Designing a minibinder for a CobE/GbiG C-terminal domain-containing protein

The target is a CobE/GbiG C-terminal domain-containing protein.

Target sequence: MVWSNLWVGFGCQSGVSHHLITAAINQVFQENKLEQKIITGIATIDTKASEPGLVEFCRLLELPIKTFSAELLAHVAVPHPSQMIATKVGTASVAEAAAILAASANEKQQFGVKLLVPKQIFRLPGEPGVVTIAIAYSTDLKT

Starting binder: QYSVIELIQIALKVLLKFGNDFGDDLFEFEVRVDEFEEEGDYSEEALEKMFEKFLSKASDEFKEKYEEALNQ

Modelled complex:
């Protein structure tokens, strides 16, 4: 399969280390039999664009960071959270919404975008903090 | 007046509308809900406890907007 426009959606607590971010992405890609070289970029909420660990990760892999406001992310249709509270409350998943929106041709539309890996919550023993990772892609090549 | 679910729905609307003003509050809310779902106690008491825990650590900026929304 030829991957086109594959974006890693990212959420985190403030101050997560570069090590935790690297471990999370390594594990998610290994578990899904994906290679990191196919990443087009990292997508996240705009308040996380300057997280030092994320900036370091993206600098080392030469990846762009694309950001979105919380309000834009709230309007993204995220395929069925199976969680009872998320269904009733309508919780936003920053990682999933950011990945879908970054992979879209239009920030308010998500035609031709697939959520390849739904949100994964990642912690490391002995390392403070939590990251969330999701992966979306588009097979729509510009016509 | 509001059920626990409704109180949480209002909080999420505030977080999404003004989230850029509230630091980590949106992400912390997402994590608290995910932990609640993982623990598997879906009682209303457990839900109230989770939400109270979120509120106790939420920013003053969030709490101000949240109280305004509750009065609408």
């Amino acid at each position: 399969m030829v991957w086109s426009n594959l974006w890693v959606g990212f959420g985190c607590q403030s101050g997560v280390s570069h090590h935790l971010i690297t471990a999370a992405i390594n594990q998610v890609f290994q578990e899904n039999k994906l290679e990191q070289k196919i990443i087009t970029g990292i997508a996240t909420i705009d308040t996380k664009a300057s997280e030092p660990g994320l900036v370091e990760f993206c600098r080392l892999l030469e990846l762009p960071i694309k950001t979105f406001s919380a309000e834009l992310l709230a309007h993204v249709a995220v395929p069925h959270p199976s969680q009872m509270i998320a269904t009733k409350v309508g919780t936003a998943s920053v990682a999933e919404a950011a990945a879908i929106l970054a992979a879209s041709a239009n920030e308010k539309q998500q035609f031709g975008v697939k959520l390849l890996v739904p949100k994964q919550i990642f912690r490391l023993p002995g390392e403070p903090g939590v990251v969330t990772i999701a992966i979306a892609y588009s097979t729509d090549l510009k016509t | 007046q509001y059920s626990v679910i409704e109180l949480i729905q209002i909080a999420l609307k505030v977080l999404l509308k003004f989230g850029n003003d509230f630091g980590d509050d949106l992400f912390e809310f997402e994590v608290r809900v995910d932990e609640f779902e993982e623990e598997g106690d879906y009682s209303e008491e457990a839900l109230e406890k989770m939400f109270e825990k979120f509120l106790s650590k939420a920013s003053d900026e969030f709490k101000e907007k949240y109280e305004e929304a509750l009065n609408q």

All structures and binding changes described here are computed predictions, and none has been checked by measurement.

The first step is I8->M, in the binder's first helix, where I8 rests against target V89. True or false: the variant and the starting design bind about equally?

Prediction: false; the variant binds better and becomes the baseline. M8 still meets V89, while binder I5, F29 and E30 gain contacts with target I85, V89 and T91, respectively. The flexible methionine may let its neighbours settle closer.

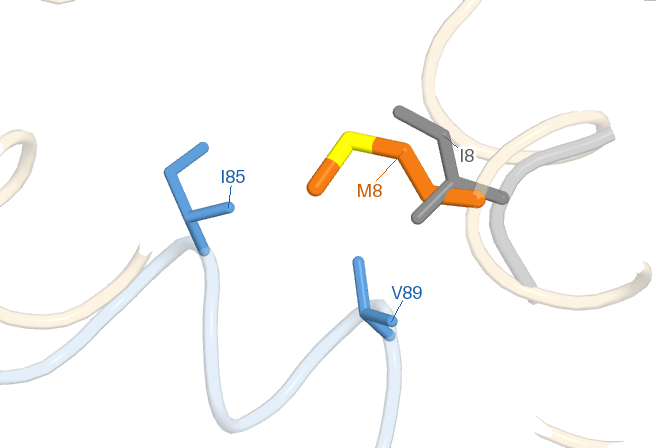
I8->M beside target I85 and V89, with the old side chain gray, the new one orange and target residues blue. In every panel, a dashed line is a polar contact in that particular model; the discussion ignores those that don't recur across predictions.

In the second helix, binder G19 has no steady target partner and N20 touches target T47. How would binding shift with G19->S/N20->K?

Prediction: it would probably strengthen, so both are kept. S19 grazes target T47 and A70, and K20 forms a salt bridge with target D46. Charge pairing may help, as may replacing a helical glycine, but neither substitution is tested alone.

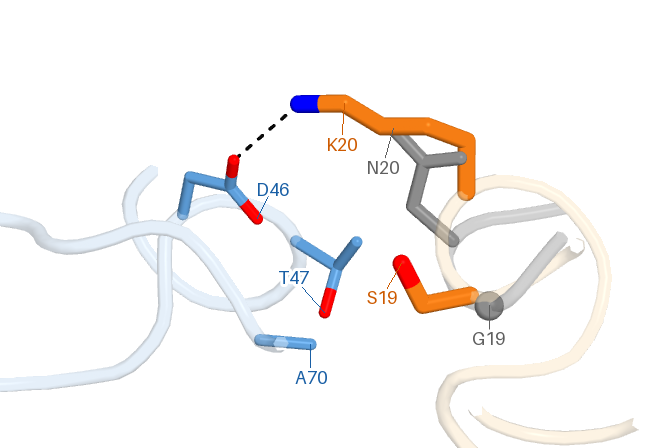
G19->S/N20->K with target D46, T47 and A70.

On the same helix, binder L26 lightly brushes target I45 and A70, and E38 just reaches target I121. Is the binder worse than the baseline after L26->F/E38->Q?

Prediction: no, it binds about the same, and the baseline stands. F26 nestles against target I45, A92 and V94, while Q38 has no lasting contact. The added packing either contributes little or is offset by the other substitution.

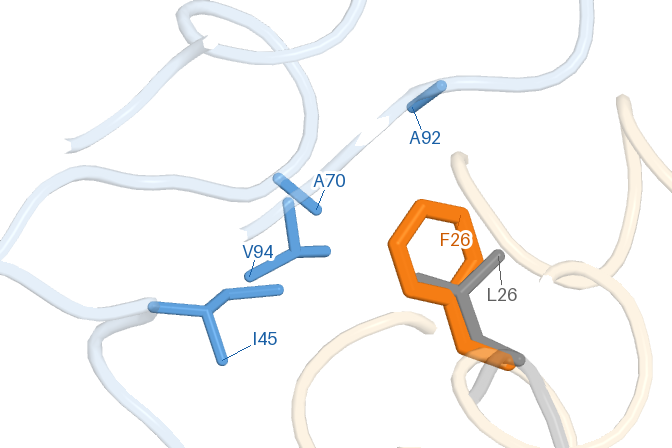
L26->F among target I45, A70, A92 and V94.

Binder E37, late in the second helix, lies against target Q83 and I85 and hydrogen-bonds to the backbone of M84, I85 and A86. Is E37->Y likely to gain or lose affinity?

Prediction: likely to lose it, so E37 stays. Tyrosine retains most of these contacts but drops the bond to A86, and some packing elsewhere goes too. A compact carboxylate probably suits this run of backbone better than a bulky ring.

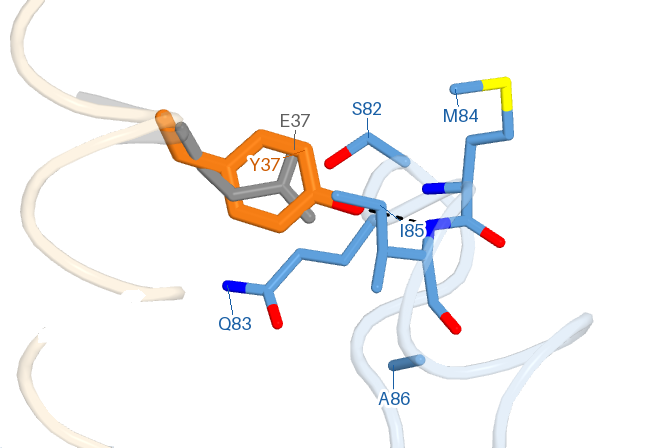
E37->Y along target S82 through A86.

Binder I5, in the first helix, contacts target I85 and V89, while F29, in the second, contacts target V89 and T91. Keep or toss I5->D/F29->H?

Prediction: toss; binding becomes far worse. Neither new residue holds a target contact, the binder shifts position, and its M8 and Q9 lose their hold on V89. Charged or polar replacements probably suit this hydrophobic patch poorly, though their separate costs are unknown.

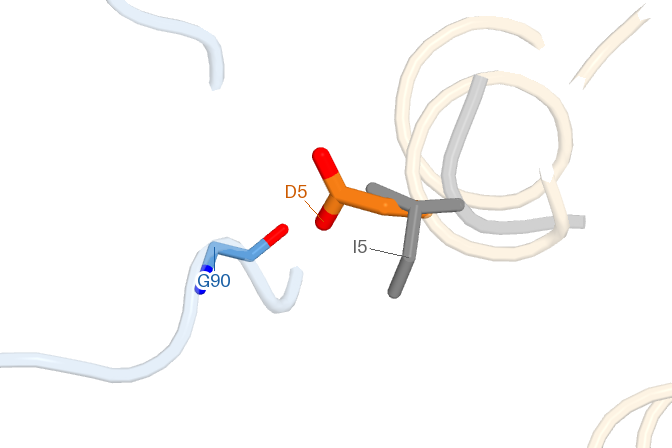
I5->D with target G90, the old binder superimposed on the new pose.

Binder D34, in the second helix, forms a salt bridge with target K119, hydrogen-bonds to Q83 and touches I121. In brief, what is the expected effect of D34->S?

Prediction: enhanced binding, and S34 joins the baseline. Serine makes only a hydrogen bond to K119, while binder V31 gains contact with I121. The smaller residue may ease local packing, but the contacts do not clearly explain the gain.

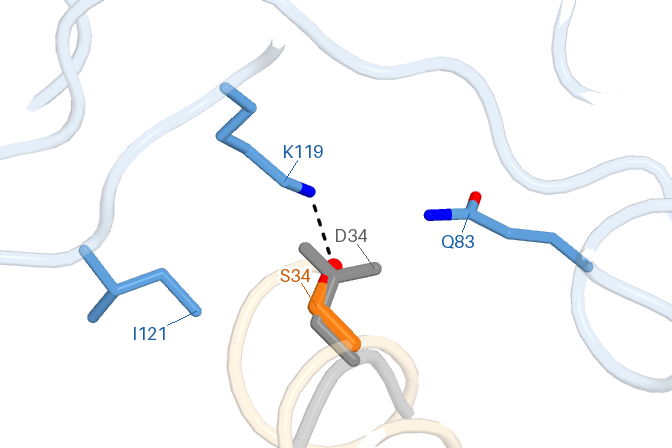
D34->S near target Q83, K119 and I121.

Earlier in that helix, binder D24 hydrogen-bonds to both the side chain and backbone of target S14 and pairs with target K48. True or false: D24->S leaves binding about equal to the baseline?

Prediction: false; the variant binds worse and is dropped. S24 keeps the side-chain bond to S14 but loses the backbone bond and salt bridge. This site seems to need aspartate's charge and reach.

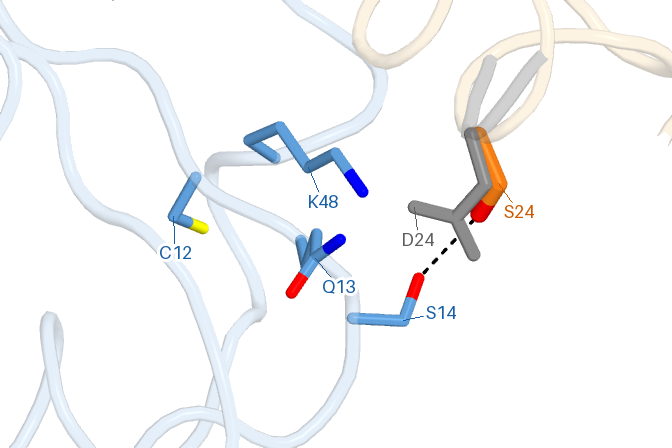
D24->S with target C12, Q13, S14 and K48.

Binder M8 sits against target V89, and G23, in the second helix, only skims target T47 and K48. How would binding shift with M8->I/G23->T?

Prediction: it would likely weaken, so neither is kept. T23 contacts target I45, T47 and K48 and hydrogen-bonds to T47. I8 still meets V89, but binder Q9 and L12 lose packing there. Undoing the first step plausibly contributes, leaving threonine's own effect uncertain.

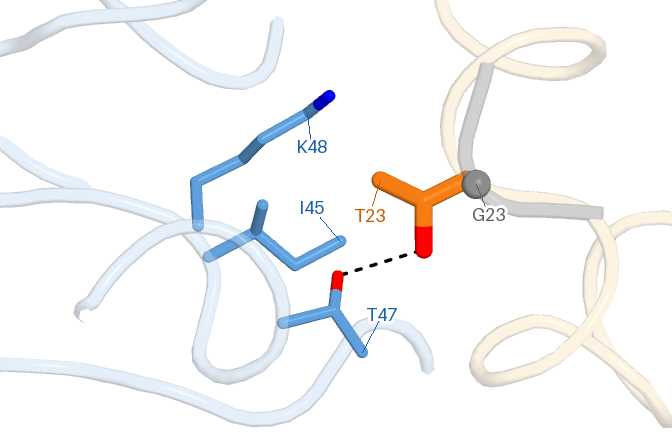
G23->T beside target I45, T47 and K48.

Binder F27, in the second helix, lies among target G11, C12, Q13, V130 and T132. Does F27->Y make a worse binder than the baseline?

Prediction: no, it binds about the same, and F27 remains. Tyrosine preserves the packing, reaches target V131 and hydrogen-bonds to T132, while binder E30 and S34 lose their links to target K119. These losses, or the cost of taking a hydroxyl out of water, may cancel the gains.

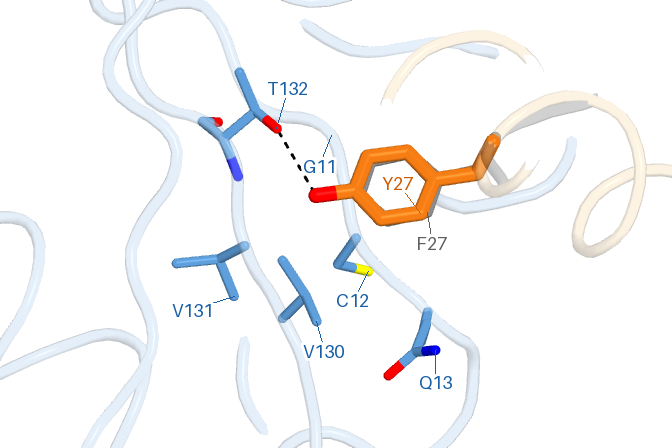
F27->Y between target G11 through Q13 and V130 through T132.

A turn further on, binder E30 touches target T91, hydrogen-bonds to S93 and the V94 backbone, and forms a salt bridge with K119. Would E30->A gain or lose affinity?

Prediction: it likely loses affinity and is set aside. Alanine makes only glancing contact with target T91 and A92. The probable cause is the missing polar network, which a methyl group cannot supply.

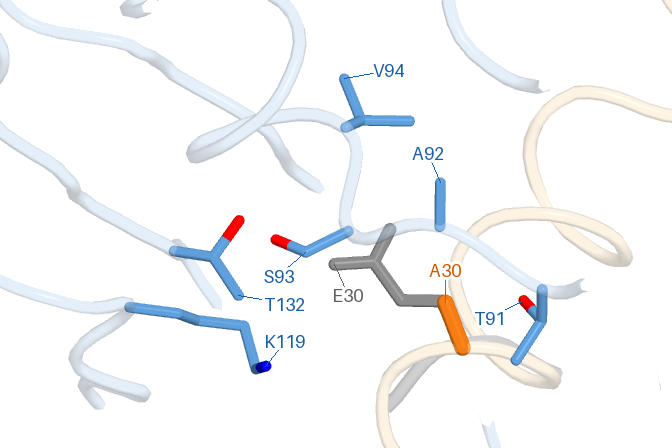
E30->A with target T91 through V94, K119 and T132.

Binder L12, in the first helix, covers target V89 and G90. Binder E35, in the second, touches target I121 and pairs with R123. Should we keep or toss L12->K/E35->D?

Prediction: toss; binding worsens greatly. K12 retains only V89, and D35 keeps the salt bridge but leaves I121. Binder E30 also loses its bridge to target K119. A charge beside V89 and a shorter acid could each hurt, and this step cannot separate them.

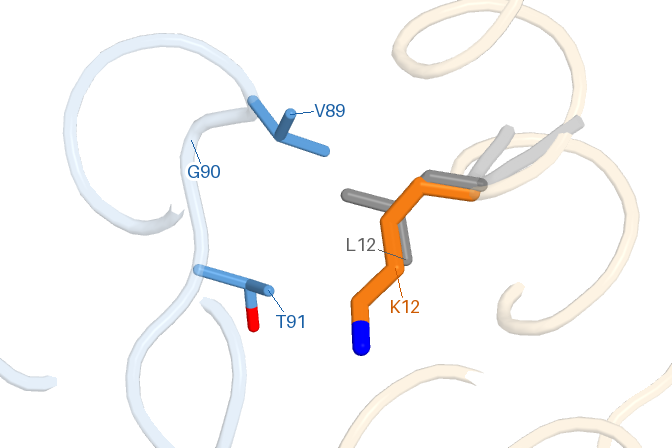
L12->K beside target V89, G90 and T91.

Binder E37 holds the target backbone from M84 to A86, and Y42, in a binder loop, leans on target M84. What effect should we expect from E37->Y/Y42->L?

Prediction: diminished binding, so the baseline is unchanged. Y37 now lies along target S82, Q83 and M84, bonding to the backbone of the latter two, while L42 has no steady partner. E37->Y is unfavourable alone, so it probably explains at least part of the loss.

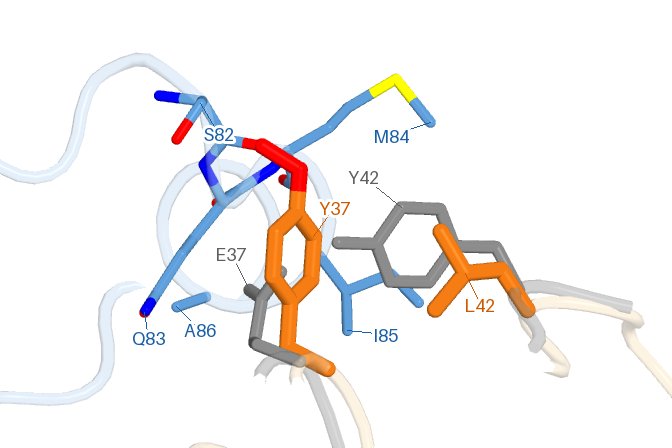
E37->Y/Y42->L along target S82 through A86.

In the second helix, binder F27 spans target G11 through Q13, V130 and T132, and F36 touches target I85. True or false: F27->N/F36->M binds about as well as the baseline?

Prediction: false; it binds worse and is discarded. N27 hydrogen-bonds to target Q13 and the C12 backbone but no longer reaches V130 or T132, and M36 loses I85. The new bonds apparently cannot repay the combined loss of aromatic packing.

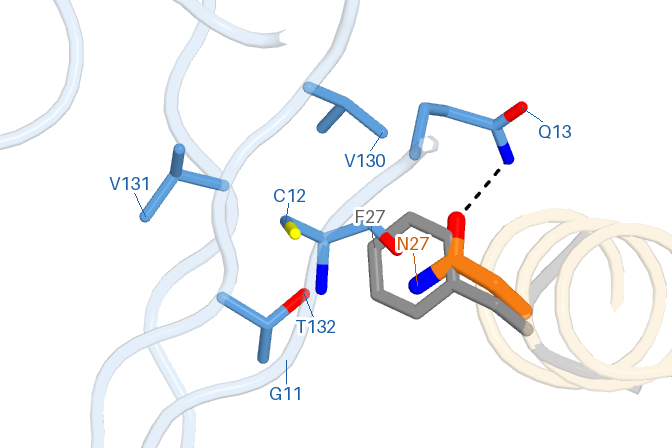
F27->N with target G11 through Q13 and V130 through T132.

Binder L12 still rests on target V89 and G90. How would binding shift with L12->N?

Prediction: it would probably strengthen, and N12 is carried forward. Asparagine stays against V89 and adds hydrogen bonds to the backbone of V89 and G90. Where this target helix gives way to a loop, a neutral amide may satisfy backbone groups that neither leucine nor lysine engages in the models.

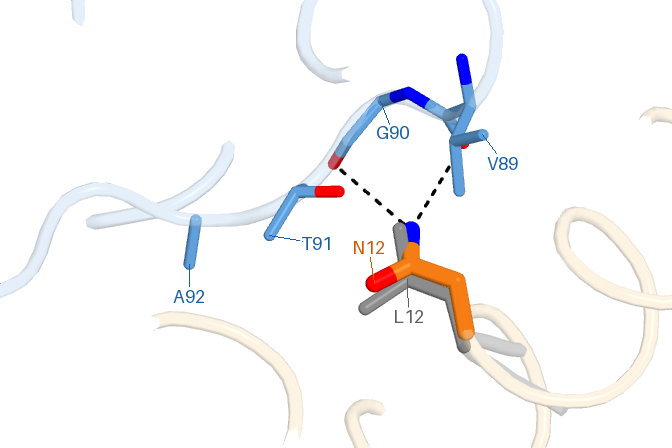
L12->N beside target V89 through A92.

Binder L16, in the first helix, contacts target A70 and A74, while G23 hardly reaches target T47 and K48. Is the binder worse after L16->I/G23->S?

Prediction: no, it binds better, and both enter the baseline. I16 adds target E71 to its contacts, S23 settles against T47, and binder V31 and E35 pick up target I121. A closer fit at either position could be responsible.

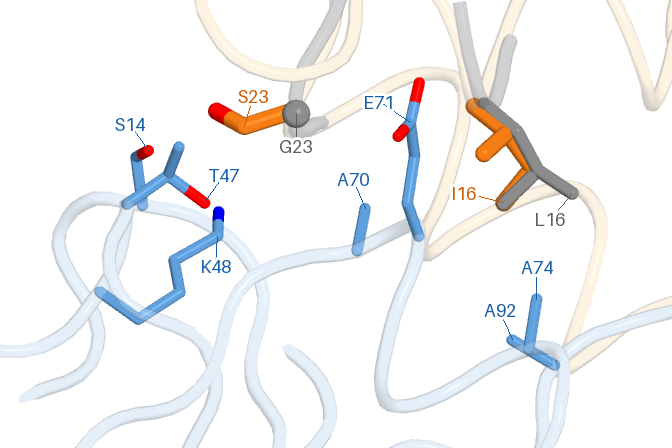
L16->I/G23->S with target residues including T47, K48, A70, E71 and A74.

Binder S34 hydrogen-bonds to target K119. Is S34->D likely to gain or lose affinity?

Prediction: likely neither; affinity probably holds, and S34 stays. Aspartate restores the salt bridge to K119, while binder E30 and E35 lose contact with target T91 and I121, respectively. Serine's earlier advantage therefore seems to depend on the surrounding sequence.

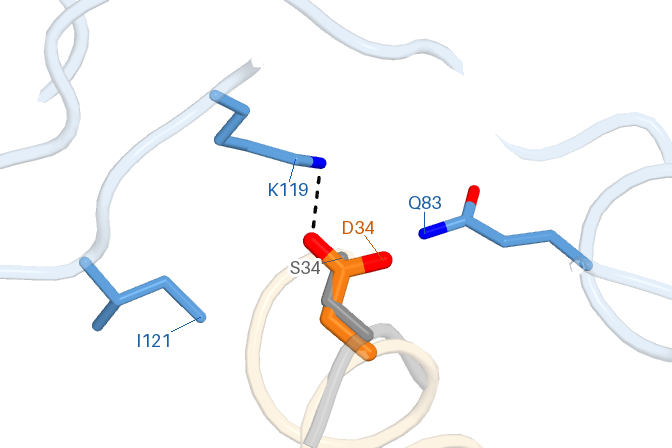
S34->D near target Q83, K119 and I121.

The best design carries I8->M/L12->N/L16->I/G19->S/N20->K/G23->S/D34->S. It is predicted to bind far better than the start, and its interface is modelled with confidence.

Final binder: QYSVIELMQIANKVLIKFSKDFSDDLFEFEVRVSEFEEEGDYSEEALEKMFEKFLSKASDEFKEKYEEALNQ

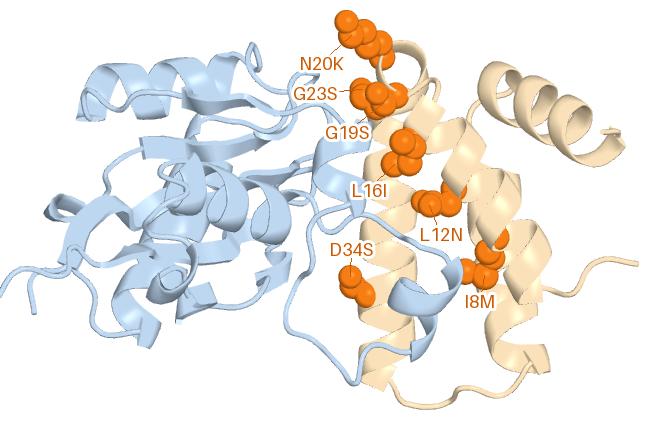
The final complex, with the target pale blue, the binder pale orange and side chains that differ from the start as orange spheres.

The predictions favor a binder that covers target I85 and V89 with hydrophobic side chains, here I5, M8, F29 and F36, and places an aromatic ring at position 27, where phenylalanine and tyrosine do about equally well. They also favor three acidic anchors: binder D24 for target S14 and K48, E30 for target K119 and the V94 backbone, and E37 for the target backbone from M84 to A86. At binder position 12 they prefer asparagine, which can bond to the backbone of target V89 and G90.

Binder S19 with K20, and I16 with S23, are supported only as pairs, while position 34 accepts serine or aspartate in the final setting. The predictions argue against trimming the acidic anchors, putting tyrosine at position 37, or making positions 5 and 29 polar together. New hydrogen bonds look most useful when they leave those anchors and the main hydrophobic packing in place.